User: What surface does this minibinder cover on its target, a bacterial short chain dehydrogenase?

Target: MVGLTKSAALEYARKGIRVNAVCPGVIRTAMTERAVAQRPEREAFINNLHPMGRIGEPDEIAATALWLCSPAASFITGQALAVDGGMLAR

Starting binder: GPPLPGTVFVRDPLGNRVRFTPSTSYEEAKRRIVELLRAMYEDLEKKGIPYDPRKNPLPVVDVNR

A model of the two together, with the target as the first chain:
Amino acid sequence: MVGLTKSAALEYARKGIRVNAVCPGVIRTAMTERAVAQRPEREAFINNLHPMGRIGEPDEIAATALWLCSPAASFITGQALAVDGGMLAR
Amino acid sequence: GPPLPGTVFVRDPLGNRVRFTPSTSYEEAKRRIVELLRAMYEDLEKKGIPYDPRKNPLPVVDVNR
């Protein structure tokens, strides 16, 4: 996925098309809720995978994706941006 | 929220996508991306693909002039 992001960004750069990716950490979905149901130590473990001490919300990922699509990010292309509460930084 | 540029596509690694135009409101675009994310994670669970944040990127494509 990340290599495809870079290749597509390079292919389309002269055409004014930017290509980026977001890489979320664990986010609150029905899947995550099932994975921690009635397992408080599992929930704590998953929260602590993130230096911020919590999982993310789907809205947090979506807002970042939309920002990358906006004119504010006009010089950003070919990037895979971690939106993961610091998980990949450690 | 910030204005959307021209036509925008957001896709998941499974090939599902949502499309926005300059007339799509920020809140509607956000809602559609949230629904795409939820659908992606449900589909990964159905396929028995282990959850791995490093392997689940959500591609963003800005289709401009």

Expert: The binder's helix lies across the target's Pro58 to Leu66 and reaches Met31 and Arg34, while its third strand pairs with the target's Arg18 to Val22. Structures and outcomes here come from prediction, not experiment. Three-letter names mean target residues unless marked as the binder's; swaps always concern the binder.

User: What about phenylalanine 20 to asparagine, lysine 30 to methionine, glutamate 45 to asparagine and arginine 54 to glutamine?

Expert: Strand position 20 grazes Leu66, and loop position 54 touches Leu88. On the helix, 30 meets Leu66, while 45 contacts Met31 and salt-bridges Arg34. The variant ranks far lower, with no reliable pose. Losing the bridge may contribute.

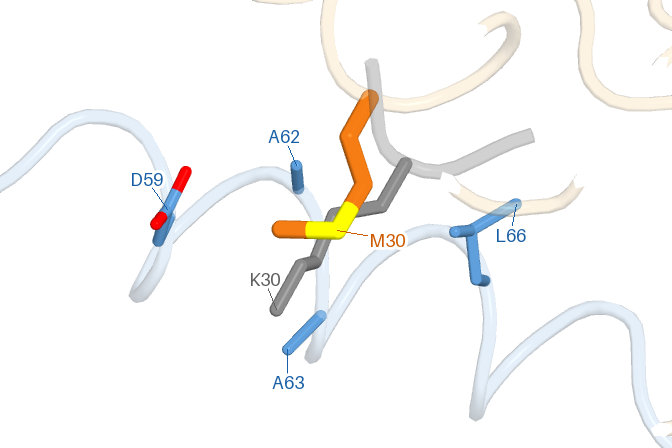
Lysine 30 to methionine near Asp59 and Leu66, with old side chain gray, new orange and target residues blue. In every panel, a dashed line is a polar contact in that particular model; the text follows the consensus of the predictions, so the two can differ.

User: Lysine 30 to leucine, arginine 54 to leucine, valine 60 to proline and asparagine 64 to histidine?

Expert: Besides the Leu66 and Leu88 contacts, strand position 60 pairs with Asn20 and touches Ala65; 64 grazes Gly16 and Ile17. This ranks lower, and its placement is uncertain. Proline lacks a backbone NH, which could disrupt pairing.

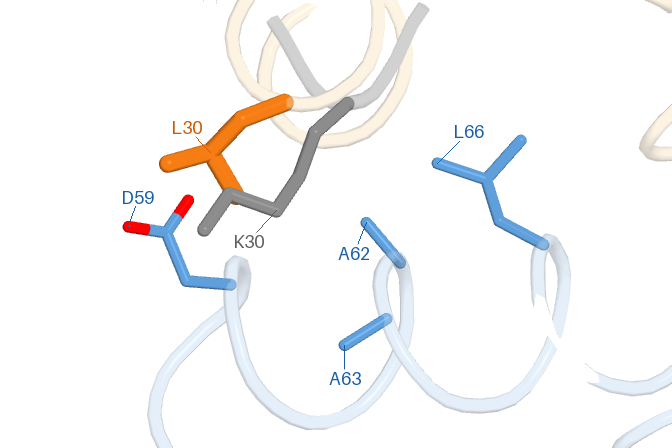
Lysine 30 to leucine, overlaid on the earlier pose near Leu66.

User: Asparagine 56 to glycine and arginine 65 to glutamate?

Expert: These loop residues only brush Pro24, and Lys15 and Gly16, respectively. The ranking holds level. Neither replacement makes lasting contact, suggesting both positions are peripheral.

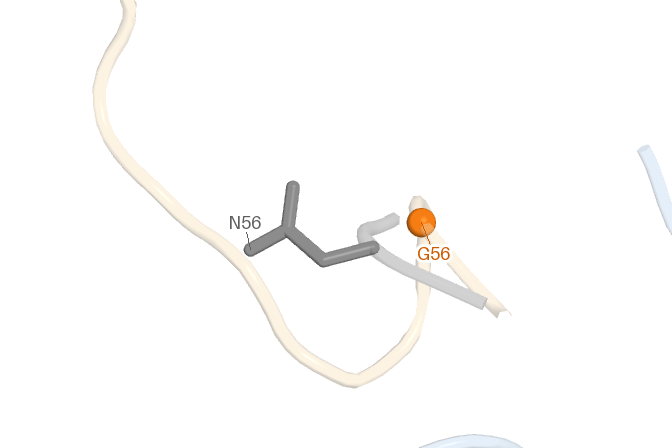
Asparagine 56 to glycine, with no target residue close enough to draw.

User: Tyrosine 41 to tryptophan and proline 53 to tyrosine?

Expert: The helix tyrosine rests on Ile27, Thr29 and Met31, the loop proline on Gly25 and Met87. The pair is predicted to weaken binding. Without a dependable pose, crowding is only a guess.

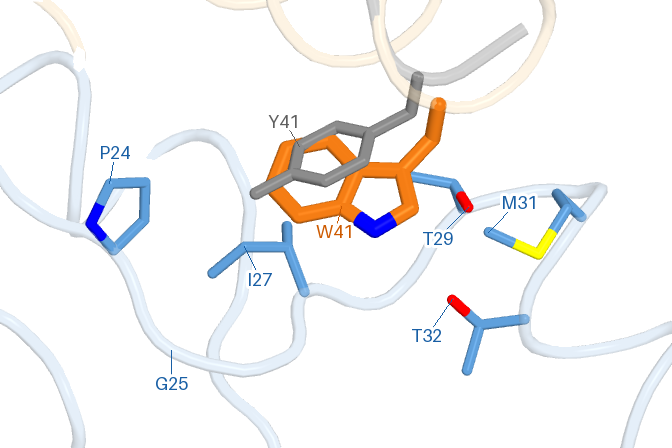
Tyrosine 41 to tryptophan near Ile27, Thr29 and Met31.

User: Proline 5, asparagine 56 and valine 63, each to alanine?

Expert: The loop proline sits against Ser70 and Pro71; the others skim Pro24 and Ile17. The design ranks far lower and has no trustworthy pose. Lost loop rigidity or strand preference might be responsible.

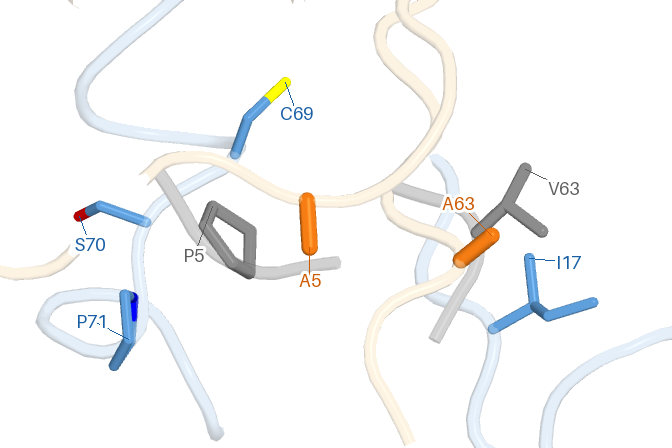
Proline 5 and valine 63 to alanine, near Ile17, Ser70 and Pro71.

User: Asparagine 56 to leucine, valine 61 to leucine and arginine 65 to glutamine?

Expert: The strand valine contacts Val19, while the others sit at the fringe. The ranking barely moves. In a different pose, 61 just reaches Leu88, and 56 and 65 hold no contact.

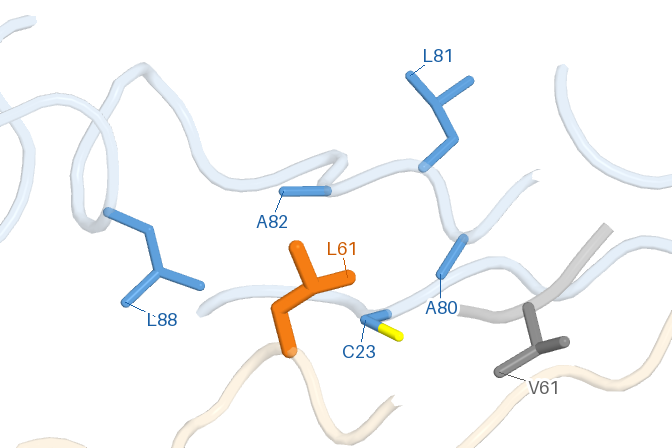
Valine 61 to leucine near Leu88, with the old binder overlaid on the new pose.

User: Valine 8 to alanine, tyrosine 51 to leucine and proline 59 to valine?

Expert: Strand position 8 touches Cys69, the loop tyrosine meets Val26 and hydrogen-bonds to Gly25's backbone, and the proline contacts Met1. Together the swaps rank far higher and become the baseline. Alanine keeps Cys69, leucine finds Met31, and valine brushes Thr5 and Val19 to Ala21. Valine may suit the pairing strand better than proline, though no swap is isolated.

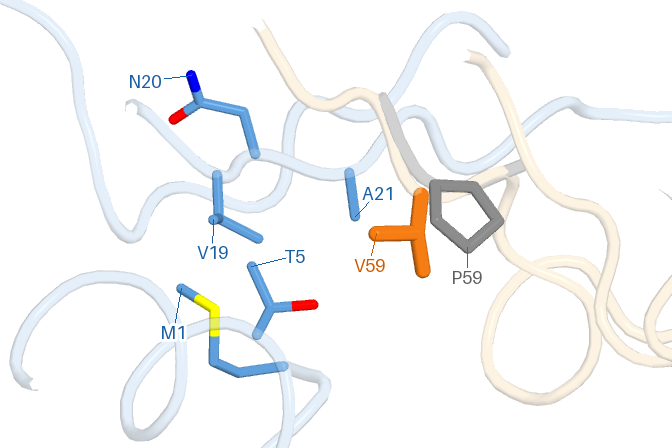
Proline 59 to valine near Met1, Thr5 and Val19 to Ala21.

User: Valine 10 to isoleucine, arginine 54 to serine and asparagine 56 to alanine?

Expert: Strand position 10 grazes Ala65, 54 touches Leu88, and 56 skims Pro24. Predicted binding is about unchanged. Positions 10 and 56 remain marginal, and serine loses Leu88, so that contact seems dispensable.

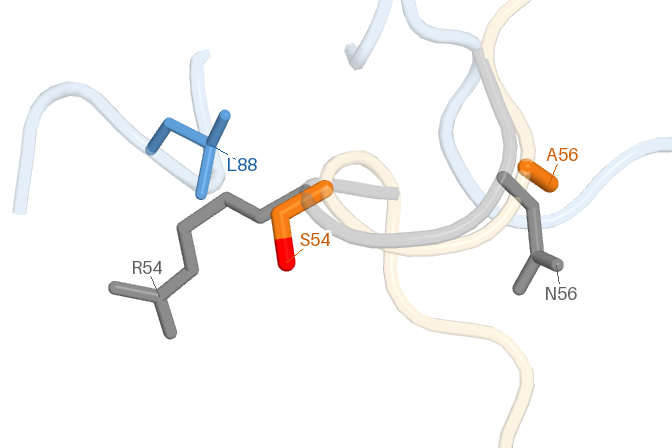
Arginine 54 to serine and asparagine 56 to alanine, with Leu88.

User: Valine 10 to methionine, lysine 30 to alanine and valine 34 to tyrosine?

Expert: Position 10 skims Ala65; on the helix, 30 covers Asp59 and Leu66, and 34 covers Pro58 and Asp59. A much weaker binder is expected. Methionine settles on Ala65, displacing the binder's Val60 there, perhaps. Alanine loses Leu66, and tyrosine trades Asp59 for Thr29, which may unseat the helix.

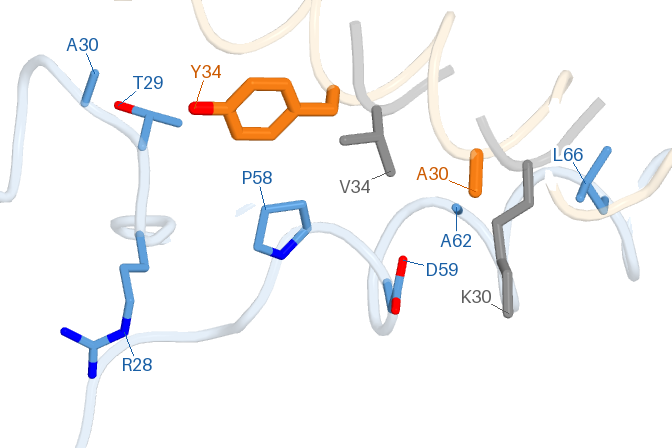
Valine 34 to tyrosine and lysine 30 to alanine, near Thr29, Pro58, Asp59 and Leu66.

User: Alanine 29 to tyrosine and glutamate 45 to aspartate?

Expert: The helix alanine touches Leu66; the glutamate engages Met31 and Arg34. This ranks far lower. Tyrosine keeps Leu66 but may crowd it, while aspartate, probably too short, loses both partners.

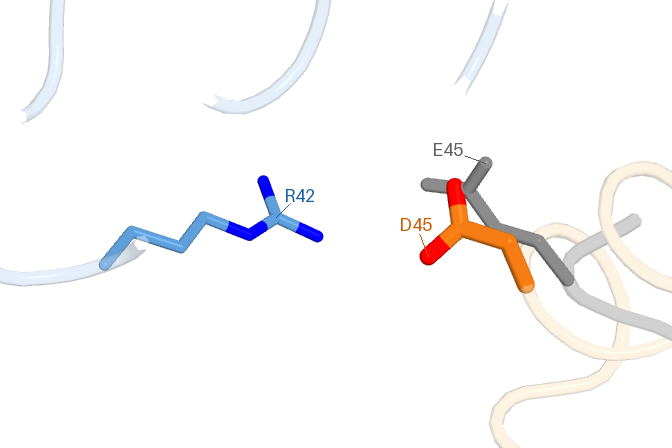
Glutamate 45 to aspartate near Arg42, with the old binder overlaid on the new pose.

User: Leucine 4 to alanine, tyrosine 26 to phenylalanine, alanine 29 to leucine and valine 60 to isoleucine?

Expert: Loop position 4 and helix positions 26 and 29 all contact Leu66; 60 meets Asn20 and Ala65. The set is predicted to weaken binding greatly. Position 4 disengages, 26 adds Ala62 and Ala63, and 60 adds Val22. Elsewhere the helix loses contacts with Pro58, Asp59 and Leu66, possibly shifted by bulk at 29.

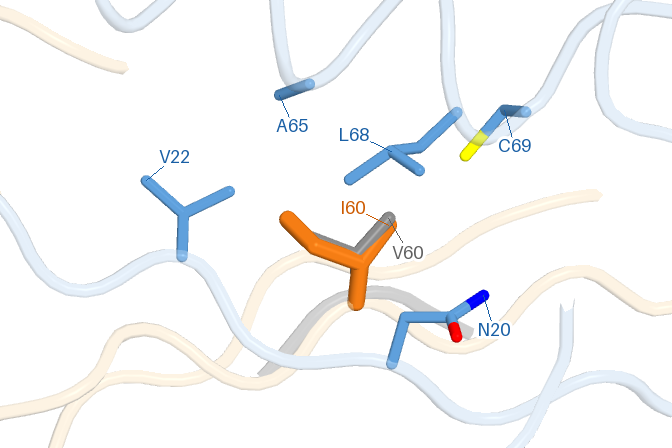
Valine 60 to isoleucine near Asn20, Val22 and Ala65.

User: Leucine 4 to isoleucine, isoleucine 33 to asparagine, tyrosine 41 to serine and asparagine 64 to leucine?

Expert: Position 4 touches Leu66, helix position 33 covers Ala62 and Leu66, and 64 pairs with Gly16. The tyrosine hydrogen-bonds to the Gly25 and Ile27 backbones and lies against Met31. The result ranks far lower, with no credible pose. Small polar residues probably cannot replace the helix's hydrophobic packing.

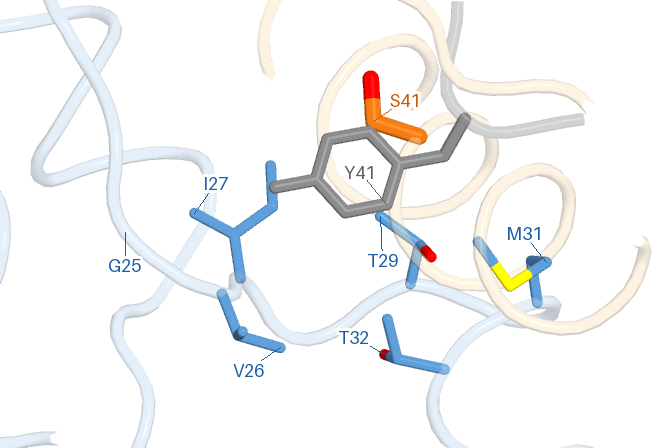
Tyrosine 41 to serine, overlaid on the earlier pose near Gly25, Ile27 and Met31.

User: Tyrosine 26 to glutamate and glutamate 42 to aspartate?

Expert: These helix residues touch Leu66 and salt-bridge Arg34, respectively. The ranking is similar. Both interactions survive, so neither the ring nor the longer acid appears necessary.

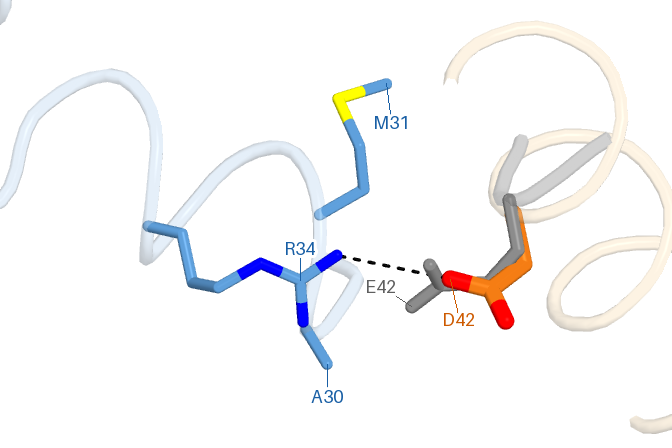
Glutamate 42 to aspartate near Met31 and Arg34.

User: Proline 3 to valine, leucine 51 to methionine, aspartate 62 to glycine and valine 63 to isoleucine?

Expert: Loop positions 3 and 51 graze Pro71 and contact Met31, respectively. On the strand, 62 touches Cys69 and holds Arg18 by backbone and salt bridge; 63 meets Ile17. Predicted binding stays comparable. Valine gains Ser70, methionine keeps Met31, and isoleucine only brushes Ile17. Glycine retains just the backbone bond, suggesting the bridge is optional.

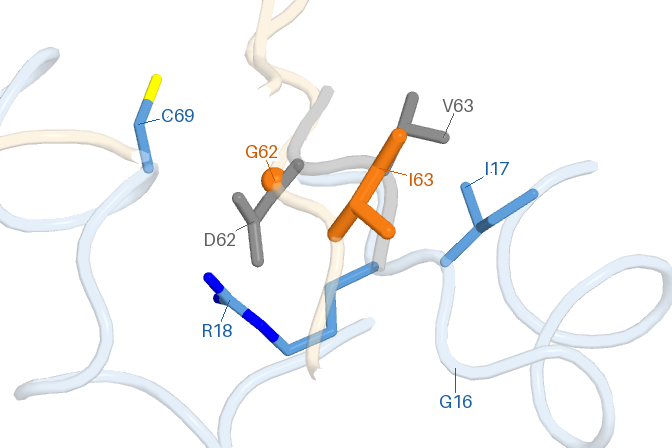
Aspartate 62 to glycine and valine 63 to isoleucine, near Ile17, Arg18 and Cys69.

User: Valine 34 to leucine, arginine 54 to lysine, valine 59 to leucine and aspartate 62 to serine?

Expert: Position 34 covers Pro58 and Asp59, 54 touches Leu88, 59 skims Val19, and 62 holds Arg18 and Cys69. This ranks higher and becomes the baseline. The leucines rest on Pro58 and Val19, and lysine keeps Leu88. Serine loses the salt bridge but preserves pairing and hydrogen-bonds to Leu68's backbone. That bond or firmer packing at 59 may help.

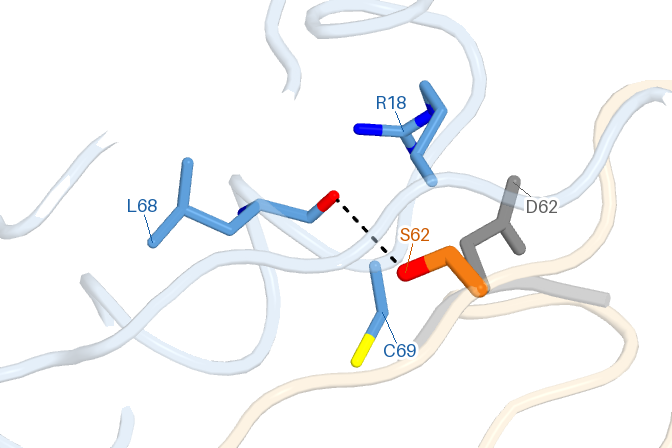
Aspartate 62 to serine near Arg18, Leu68 and Cys69.

User: Proline 53 to phenylalanine and leucine 58 to lysine?

Expert: The loop proline contacts Cys23, Pro24, Met87 and Leu88; the leucine's backbone pairs with Val22. The swaps are predicted to strengthen binding and form the new baseline. The pose shifts: phenylalanine reaches Val26, Arg42 and Ile46, lysine lies along Met1, Val2 and Cys23, and the binder's Lys30 salt-bridges Asp59. Burying the ring plausibly helps, although tyrosine here ranks lower in an earlier combination.

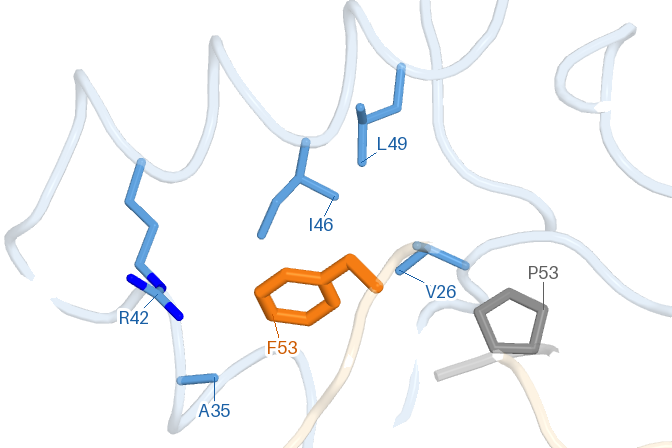
Proline 53 to phenylalanine near Val26, Arg42 and Ile46, with the old binder overlaid on the new pose.

User: Alanine 29 to tryptophan and valine 61 to threonine?

Expert: The alanine touches Leu66; the valine now pairs with Asn20 and contacts Ala65. The variant ranks far lower. Both contacts persist, and threonine adds Cys69 and another hydrogen bond to Asn20, but the binder's Phe20 and Lys30 lose Leu66. Bulk at 29 again seems a likely cause.

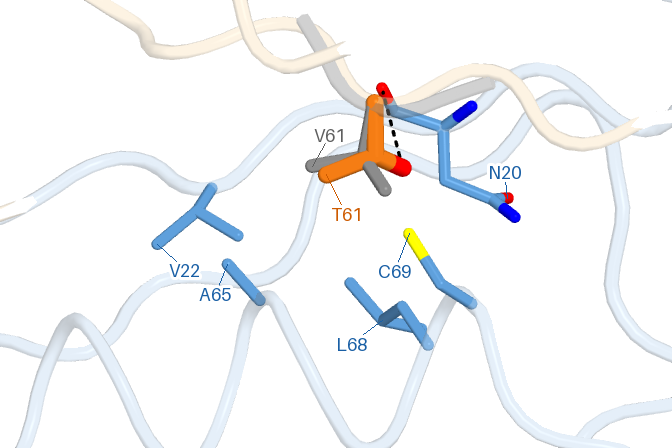
Valine 61 to threonine near Asn20, Ala65 and Cys69.

User: Phenylalanine 53 to proline and serine 62 to aspartate?

Expert: The ring lies on Val26, Arg42 and Ile46, while serine now only grazes Arg18, Val19 and Cys69. The pair is expected to give a weaker binder, so the baseline stays. Proline touches Val26 and Leu49, and aspartate meets Val19 without a salt bridge. Losing Arg42 and Ile46 probably costs packing.

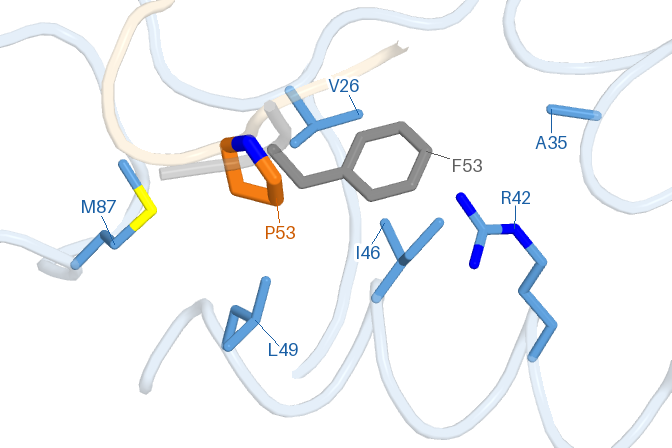
Phenylalanine 53 to proline near Val26, Arg42, Ile46 and Leu49.

User: Which design is best, and what does this target want?

Expert: The baseline that introduces the binder's Phe53 and Lys58 is best, ranking far above the start with a confidently predicted interface.

Final binder: GPPLPGTAFVRDPLGNRVRFTPSTSYEEAKRRILELLRAMYEDLEKKGIPLDFKKNPKLVVSVNR

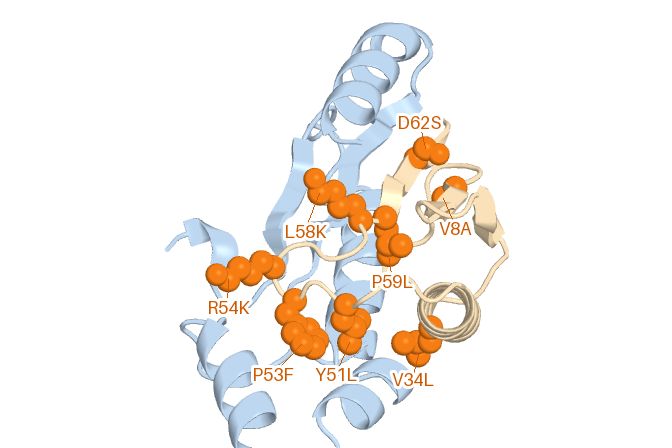
The final complex, target pale blue and binder pale orange, with changed side chains as orange spheres.

Because swaps come in groups, individual preferences are inferred. The predictions favor a binder strand pairing with Gly16 to Val22, with aliphatic residues at 59 to 61 rather than proline. On the helix, they favor the binder's Ile33, Leu34 and Leu37 over Pro58 to Leu66, its Lys30 beside Asp59, its Tyr41 against Met31, and its Glu45 reaching Arg34. In the binder's loop, Leu51 suits Met31, and Phe53 suits Val26 and Ile46. Binder positions 26, 54, 56 and 65 look tolerant. Avoid bulk at 29, a ring at 34, small polar residues at 33 and 41, and a shortened side chain at 45.